The starting design was a 92-residue minibinder that lay against an archaeal DUF424 domain-containing protein, meeting it with its first and fourth helices.

Target sequence: MILTERQTPKGLLVSVCDRNVLGETFENGDVSITVTEEFYGGEEADESEVAATLARASVANLVGERAVALAIERGHVDETNVLDIDGTPHAQFLRM

Starting binder sequence: DRFKRAIELIIAFLAEMLGEGSEKYKEAKKALEKAAEDFANFAKENDDEDAEKKALRKQLKILEDYFKKHFSGSLLYELKNFLRITKQQLLN

Predicted structure:
Amino acid sequence: MILTERQTPKGLLVSVCDRNVLGETFENGDVSITVTEEFYGGEEADESEVAATLARASVANLVGERAVALAIERGHVDETNVLDIDGTPHAQFLRM
Amino acid sequence: DRFKRAIELIIAFLAEMLGEGSEKYKEAKKALEKAAEDFANFAKENDDEDAEKKALRKQLKILEDYFKKHFSGSLLYELKNFLRITKQQLLN
């Protein structure tokens, strides 16, 4: 998985995507997601490192089957809030 | 104030997507801050849970309409999704 961290004054922003979706655009009618290198082009990370980083995140954006499944497994994302866009799952969370 | 916190996080997200020097970011930040301020002022003067929920729905609608007017594509989808998540966590 590709992991990006961005520290802000208000908290940690985290982006996670599966390697195979990086740089791709997925469209489904009126909904479109582009997995840009600028936002998702971080470092290769294993599941353990991604899980630890998600636990610290205030905001997360997740694209891909592995990234989204991990966030659901760790209780950060409710499965009902996952959107499947052209066969690719996308999820977000805010830690209020 | 959990709504204020959600707004702060959405502002931080926009700063990373648009850049803090962007006019689009600066205008969106003002709209988001106004919504947080209007809700906070309402909550100070009203301790009624139903009235607070109604006020929160109003502010979320104002922000959704703002995003629809000023954003498109991926970014609009992500912003609307953050508002939906905020609504679910604060109204459920």
């Amino acid at each position: 998985m590709i992991l990006t961290e961005r520290q802000t004054p208000k908290g940690l922003l985290v982006s996670v995507c599966d390697r195979n979706v990086l740089g791709e655009t997925f469209e489904n009618g009126d909904v479109s997601i582009t997995v840009t290198e600028e936002f998702y082009g971080g470092e290769e990370a294993d599941e353990s490192e991604v899980a630890a980083t998600l636990a610290r995140a205030s905001v997360a954006n997740l694209v891909g089957e592995r990234a989204v499944a991990l966030a659901i497994e760790r209780g950060h994302v409710d499965e009902t809030n996952v959107l499947d866009i052209d066969g690719t799952p996308h999820a977000q969370f805010l830690r209020m | 104030d959990r709504f204020k916190r959600a707004i702060e996080l959405i502002i931080a997200f926009l700063a990373e997507m648009l850049g803090e020097g962007s006019e689009k970011y600066k205008e969106a930040k003002k709209a988001l801050e106004k919504a947080a301020e209007d809700f906070a002022n309402f909550a100070k003067e009203n301790d009624d849970e139903d009235a607070e929920k109604k006020a929160l729905r109003k502010q979320l609608k104002i922000l959704e309409d703002y995003f629809k007017k000023h954003f498109s594509g991926s970014l609009l989808y992500e912003l609307k999704n953050f508002l939906r998540i905020t609504k679910q966590q604060l109204l459920n």

Helix 1 ran past the target's Arg6, Lys10, Phe39 and Ser58, while helix 4 crossed the target strands bearing Ile33, His90 and Gln92. Both helices reached the target's Val59, Leu94 and Met96. All structures were modelled, and computation rather than experiment decided whether a mutation strengthened, weakened or maintained binding. Each step was compared with the parent, the best design up to that point.

The first step was Arg5Met, in helix 1. The arginine had hydrogen-bonded to the target's Ser58 and Lys10 backbone while resting against its Met96. The mutation was predicted to be harmful. Methionine kept only the Met96 contact, and binder Leu90 lost its own contact with that residue. The missing hydrogen bonds were the likely cause, since methionine's side chain has no donor.

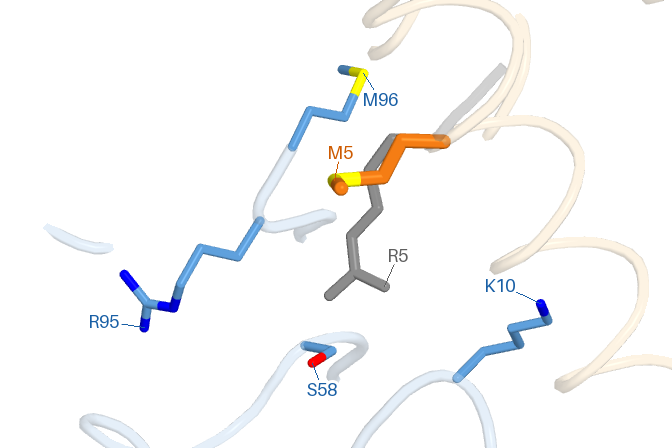
Arg5Met, with the old side chain in gray, the new one in orange, and target Lys10, Ser58, Arg95 and Met96 in blue. Here and below, any dashes link polar atoms that lie close in one sampled model; some don't hold up in repeat predictions, and the text doesn't count them.

Ile10Met and Ser74Leu came together. Ile10 had no lasting contact with the target, whereas Ser74, in helix 4, touched target Ile33 and hydrogen-bonded to the backbone of target Thr34. The pair was predicted to be harmful. Met10 remained uninvolved, and Leu74 met target Phe39 instead of the serine's partners. Losing the hydroxyl may have mattered, though neither mutation was tested alone.

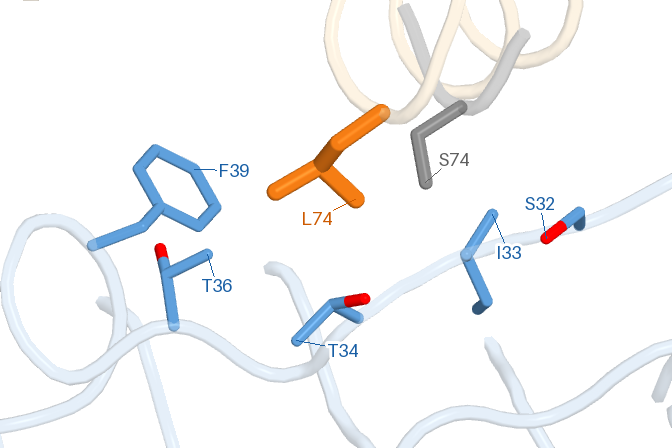
Ser74Leu beside target Ile33, Thr34 and Phe39.

Next came Ala6Glu with Phe82Gln. The alanine had touched target Met96, and the phenylalanine had lain against target Val59, Gln92 and Leu94. This step was predicted to be severely harmful. The variant could not be placed reliably on the target, so its contacts were unknown, but two polar side chains plausibly suited this largely nonpolar surface poorly.

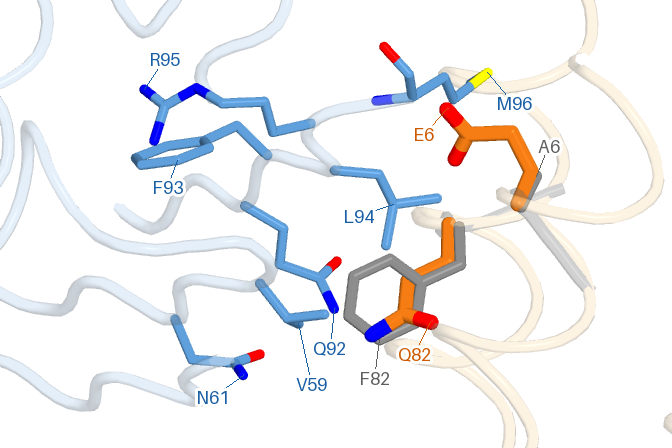
Ala6Glu and Phe82Gln overlaid on the parent's pose, near target Val59, Gln92, Leu94 and Met96.

Arg5Ala shortened the side chain that had bridged target Lys10, Ser58 and Met96. The prediction was that it would be very harmful. Alanine held no steady contact, presumably because a methyl group could not span the gap.

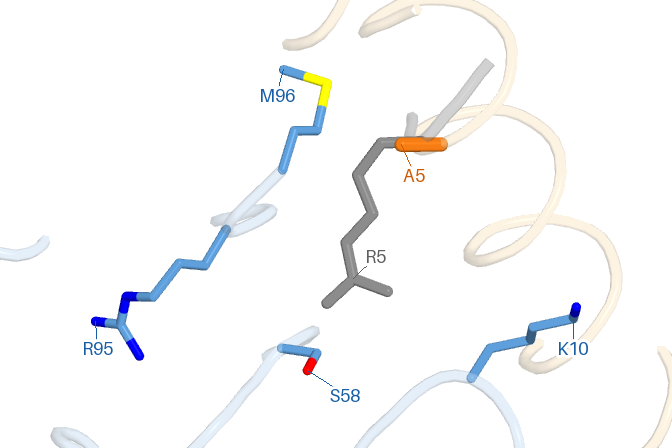
Arg5Ala with target Lys10, Ser58 and Met96.

Arg5Phe offered the same three target residues an aromatic ring. It too was predicted to be very harmful. The ring settled against none of them, suggesting that bulk could not replace a flexible hydrogen-bond donor.

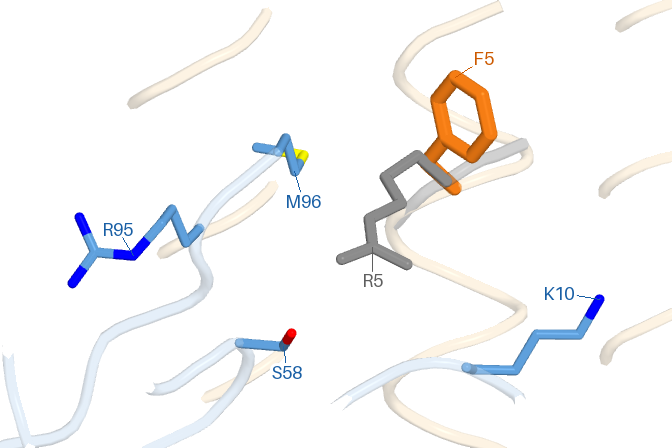
Arg5Phe with target Lys10, Ser58 and Met96.

Glu8Tyr replaced a helix 1 residue that lay along target Lys10 and formed a salt bridge with it. A harmful effect was predicted. Tyrosine still touched the lysine but could not pair with its charge, which probably explained the result. Binder Leu9 also parted from target Ser58.

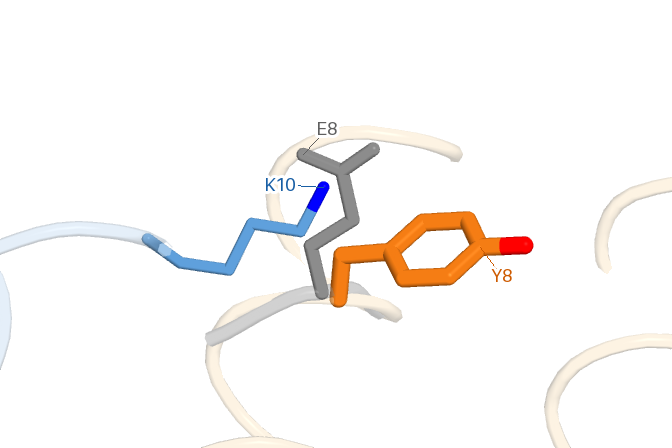
Glu8Tyr next to target Lys10.

Arg5Glu reversed the charge facing target Lys10, Ser58 and Met96, while Ile85Met changed a helix 4 residue resting on target Gln92. Together they were predicted to be highly harmful. Glu5 only grazed target Met96, Met85 shifted to target Phe93 and Leu94, and binder Tyr77 let go of target His90 and Ile85, although some contacts formed elsewhere. Glutamate's inability to donate arginine's hydrogen bonds was a likely contributor, but the effects could not be separated.

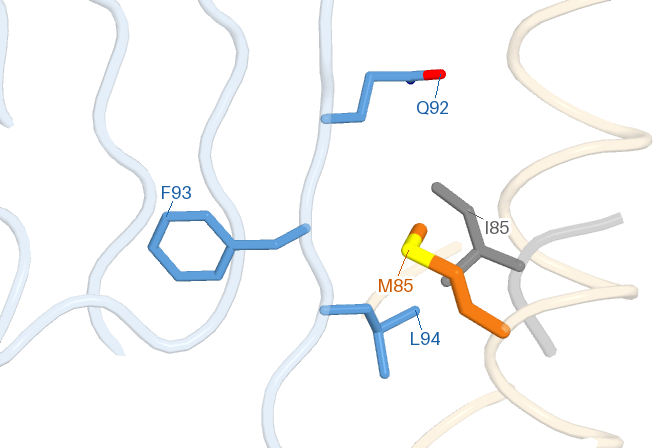
Ile85Met beside target Gln92, Phe93 and Leu94.

Leu9Ile was paired with Arg84Lys. Leu9 had nestled among target Lys10, Ser58, Val59 and Leu94, and Arg84 had hydrogen-bonded to target Asn81. The combination was predicted to be harmful. Ile9 kept only Val59 and Leu94, while Lys84 merely brushed target Thr80 and Asn81. Either isoleucine's branching near the backbone or lysine's shorter reach could have loosened the fit.

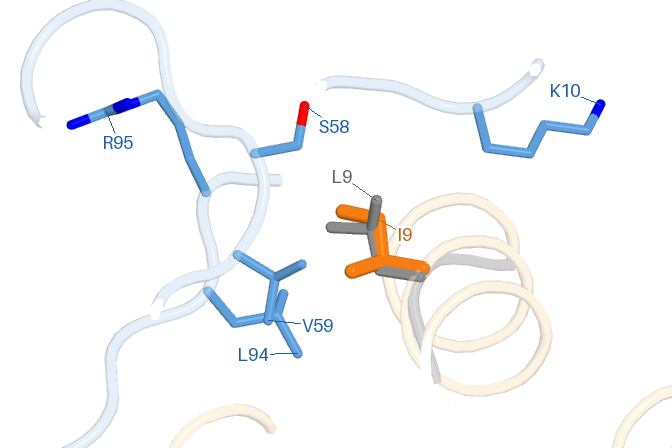
Leu9Ile among target Lys10, Ser58, Val59 and Leu94.

Asn81Leu and Phe82Tyr altered neighbors in helix 4. The binder's Asn81 had hydrogen-bonded to target Gln92, and Phe82 had covered target Val59, Gln92 and Leu94. The step was predicted to be strongly harmful. Leu81 touched target Leu83 and Gln92 without the hydrogen bond, Tyr82 kept the ring's contacts and added hydrogen bonds to target Asn61 and Gln92, and binder Tyr77 left target His90. The new bonds apparently did not repay the losses.

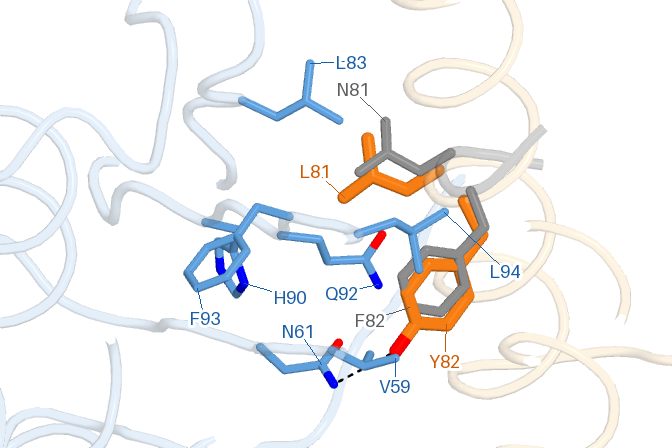
Asn81Leu and Phe82Tyr near target Val59, Asn61, Leu83, Gln92 and Leu94.

Tyr77His changed a helix 4 ring that touched target Val31, Ile33, Leu83 and Ile85 and hydrogen-bonded to target His90. It was predicted to be harmless, though no better, so the parent stayed. Histidine retained just Val31 and Leu83. The contacts did not explain this tolerance, which cautioned against blaming earlier outcomes on the lost His90 bond.

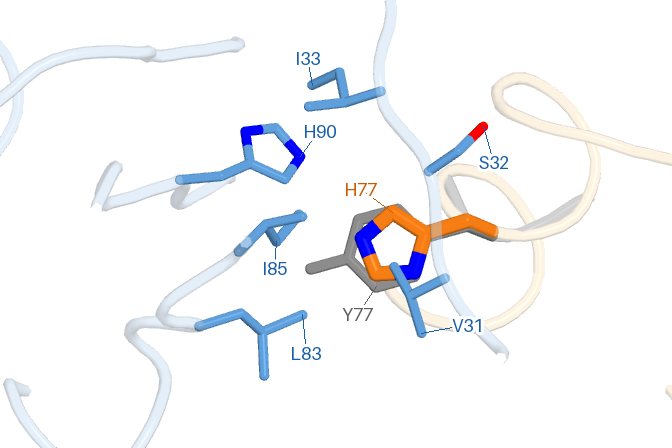
Tyr77His among target Val31, Ile33, Leu83, Ile85 and His90.

Phe82Leu replaced the ring on target Val59, Gln92 and Leu94, and Thr86Leu replaced a residue against target Met96. Modelling predicted the pair to be harmful. Leu82 no longer reached Val59, Leu86 moved to Leu94, and binder Glu8 lost its salt bridge. Thinner coverage of the nonpolar patch was one possible cause.

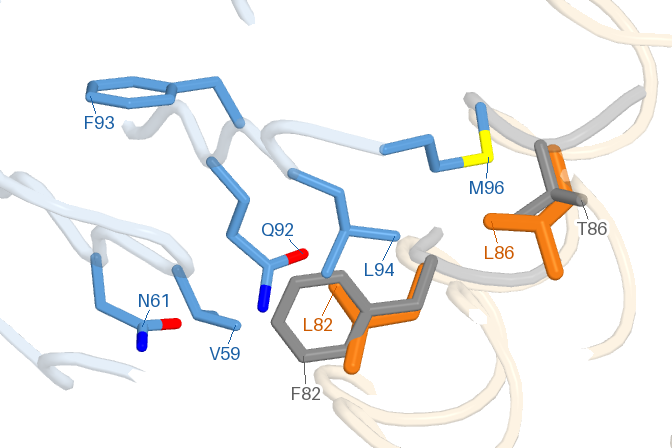
Phe82Leu and Thr86Leu facing target Val59, Gln92, Leu94 and Met96.

Arg5Lys kept a positive charge beside target Lys10, Ser58 and Met96. It was predicted to be very harmful. Lysine preserved the backbone hydrogen bond and the Met96 contact but missed Ser58, as every replacement here had. Arginine's branched guanidinium group, able to serve several acceptors, thus seemed to matter beyond its charge. Why lysine cost more than methionine was unclear from the contacts.

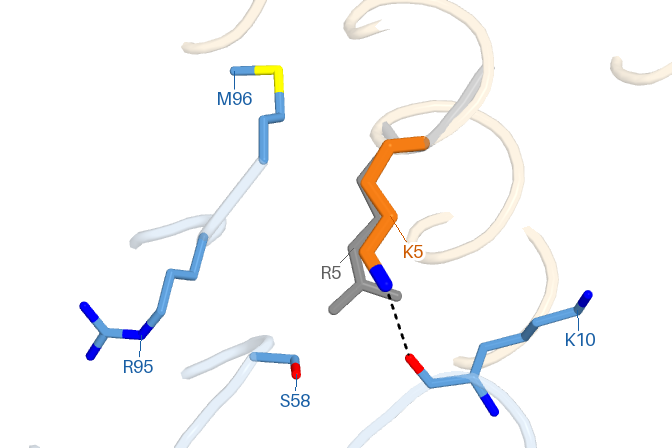
Arg5Lys with target Lys10, Ser58 and Met96.

Leu9Met put an unbranched chain where leucine had met target Lys10, Ser58, Val59 and Leu94. A severely harmful effect was predicted. Methionine lost only Leu94, a modest change for so large a penalty, hinting that this site depended on leucine's particular shape.

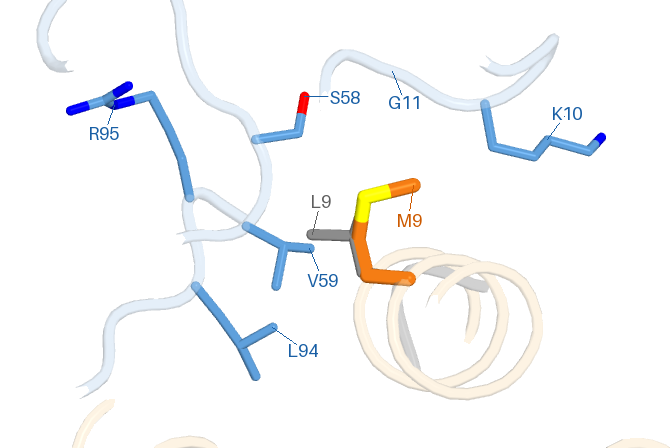
Leu9Met among target Lys10, Ser58, Val59 and Leu94.

Ala6Tyr enlarged the small residue touching target Met96 and was predicted to be highly harmful. Tyrosine reached both Leu94 and Met96 on the target, but binder Gln89 and Leu90 lost Met96, and binder Leu9 lost target Lys10. The ring probably crowded a spot where both helices approached the target.

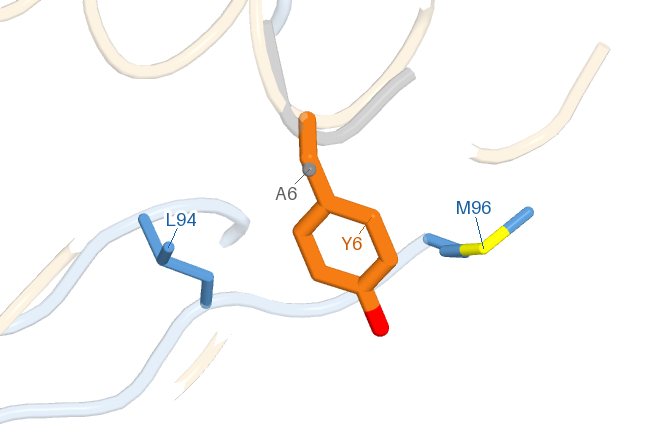
Ala6Tyr beside target Leu94 and Met96.

Ile85Thr introduced a hydroxyl where the binder's isoleucine had leaned on target Gln92. This was predicted to be harmful. Threonine hydrogen-bonded to Gln92 and touched target Phe93 and Leu94. Binder Phe82 also gained a backbone bond to Gln92, but binder Glu78 and Asn81 lost their bonds to it, so one polar network may have displaced a better one.

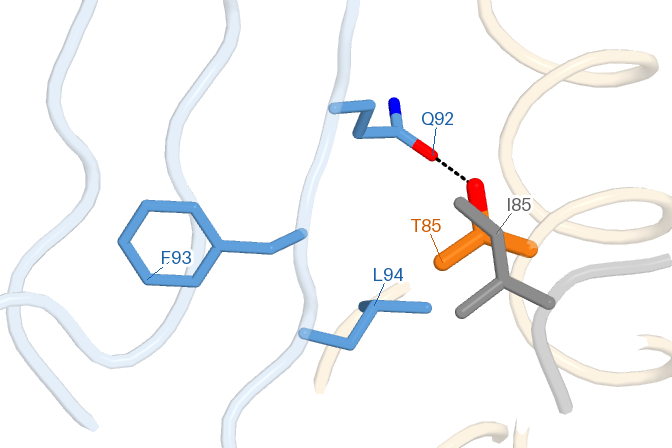
Ile85Thr beside target Gln92, Phe93 and Leu94.

Glu78Gln neutralized a helix 4 residue whose only contact had been a hydrogen bond from its backbone to target Gln92. The mutation was predicted to be helpful, and this variant replaced the starting design as the parent. Gln78 kept that bond and settled against target Ile33 and Gln92, while binder Ser74 gained a backbone hydrogen bond to target Ser32. A neutral amide is cheaper to bury than a carboxylate, which probably allowed the closer fit.

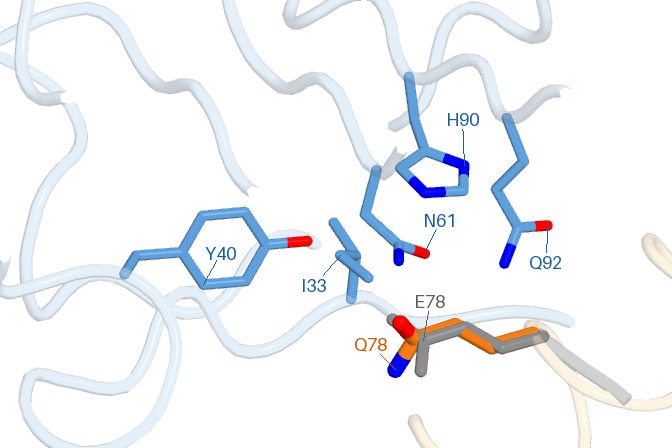
Glu78Gln near target Ile33, His90 and Gln92.

Ala6Gly and Glu8Asp were then added to the parent carrying Gln78, shortening the residues that met target Met96 and Lys10, respectively. The pair was predicted to be helpful and was kept. Gly6 only skimmed Met96, and Asp8 preserved the salt bridge. Binder Arg5 gained a hydrogen bond to the backbone of target Arg95, and binder Ile85 reached target Leu94, although binder Lys4 came near the like-charged target Lys10. Smaller side chains may have let helix 1 sit more snugly, but neither mutation could be credited alone.

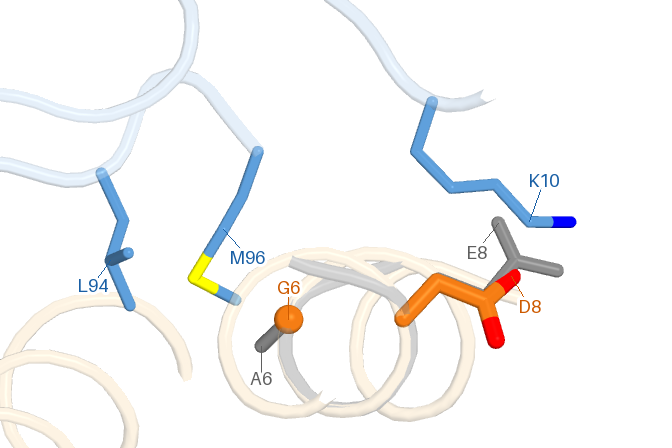
Ala6Gly and Glu8Asp with target Lys10, Leu94 and Met96.

The best design overall carried Ala6Gly, Glu8Asp and Glu78Gln, and it was predicted to bind far better than the start. In its confidently modelled interface, Gln78 still rested on target Ile33 but no longer engaged target Gln92.

Final binder sequence: DRFKRGIDLIIAFLAEMLGEGSEKYKEAKKALEKAAEDFANFAKENDDEDAEKKALRKQLKILEDYFKKHFSGSLLYQLKNFLRITKQQLLN

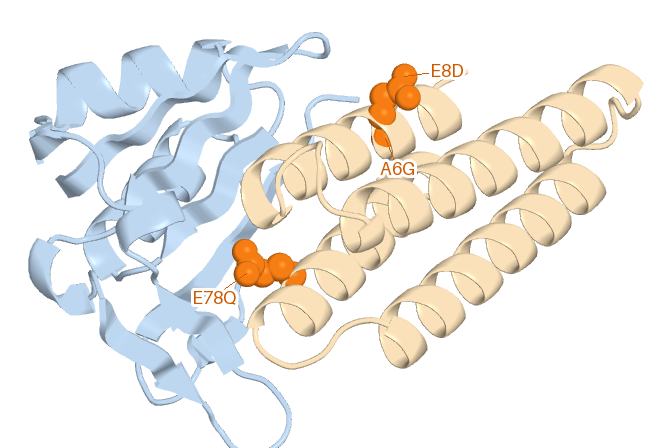
The whole final complex, with the target in pale blue, the binder in pale orange and the mutated side chains as orange spheres.

For this target, the predictions favored a helix 1 with arginine at position 5, bonding to the target's Ser58 and nearby backbone, and leucine at position 9, fitted against target Val59 and Leu94. Even close substitutes fared badly at both. They also favored a very small residue at binder position 6 and an acidic one at 8, facing target Lys10. On helix 4 they preferred neutral glutamine at 78 beside target Ile33 and isoleucine over threonine at 85, while 77 accepted tyrosine or histidine. Binder Ser74, Asn81 and Phe82 looked worth keeping, though they were changed only in paired mutations. The things to avoid were bulk at position 6, loss of the charge pair at 8, and new contacts bought at the expense of the hydrogen bonds to target Ser58 and Gln92.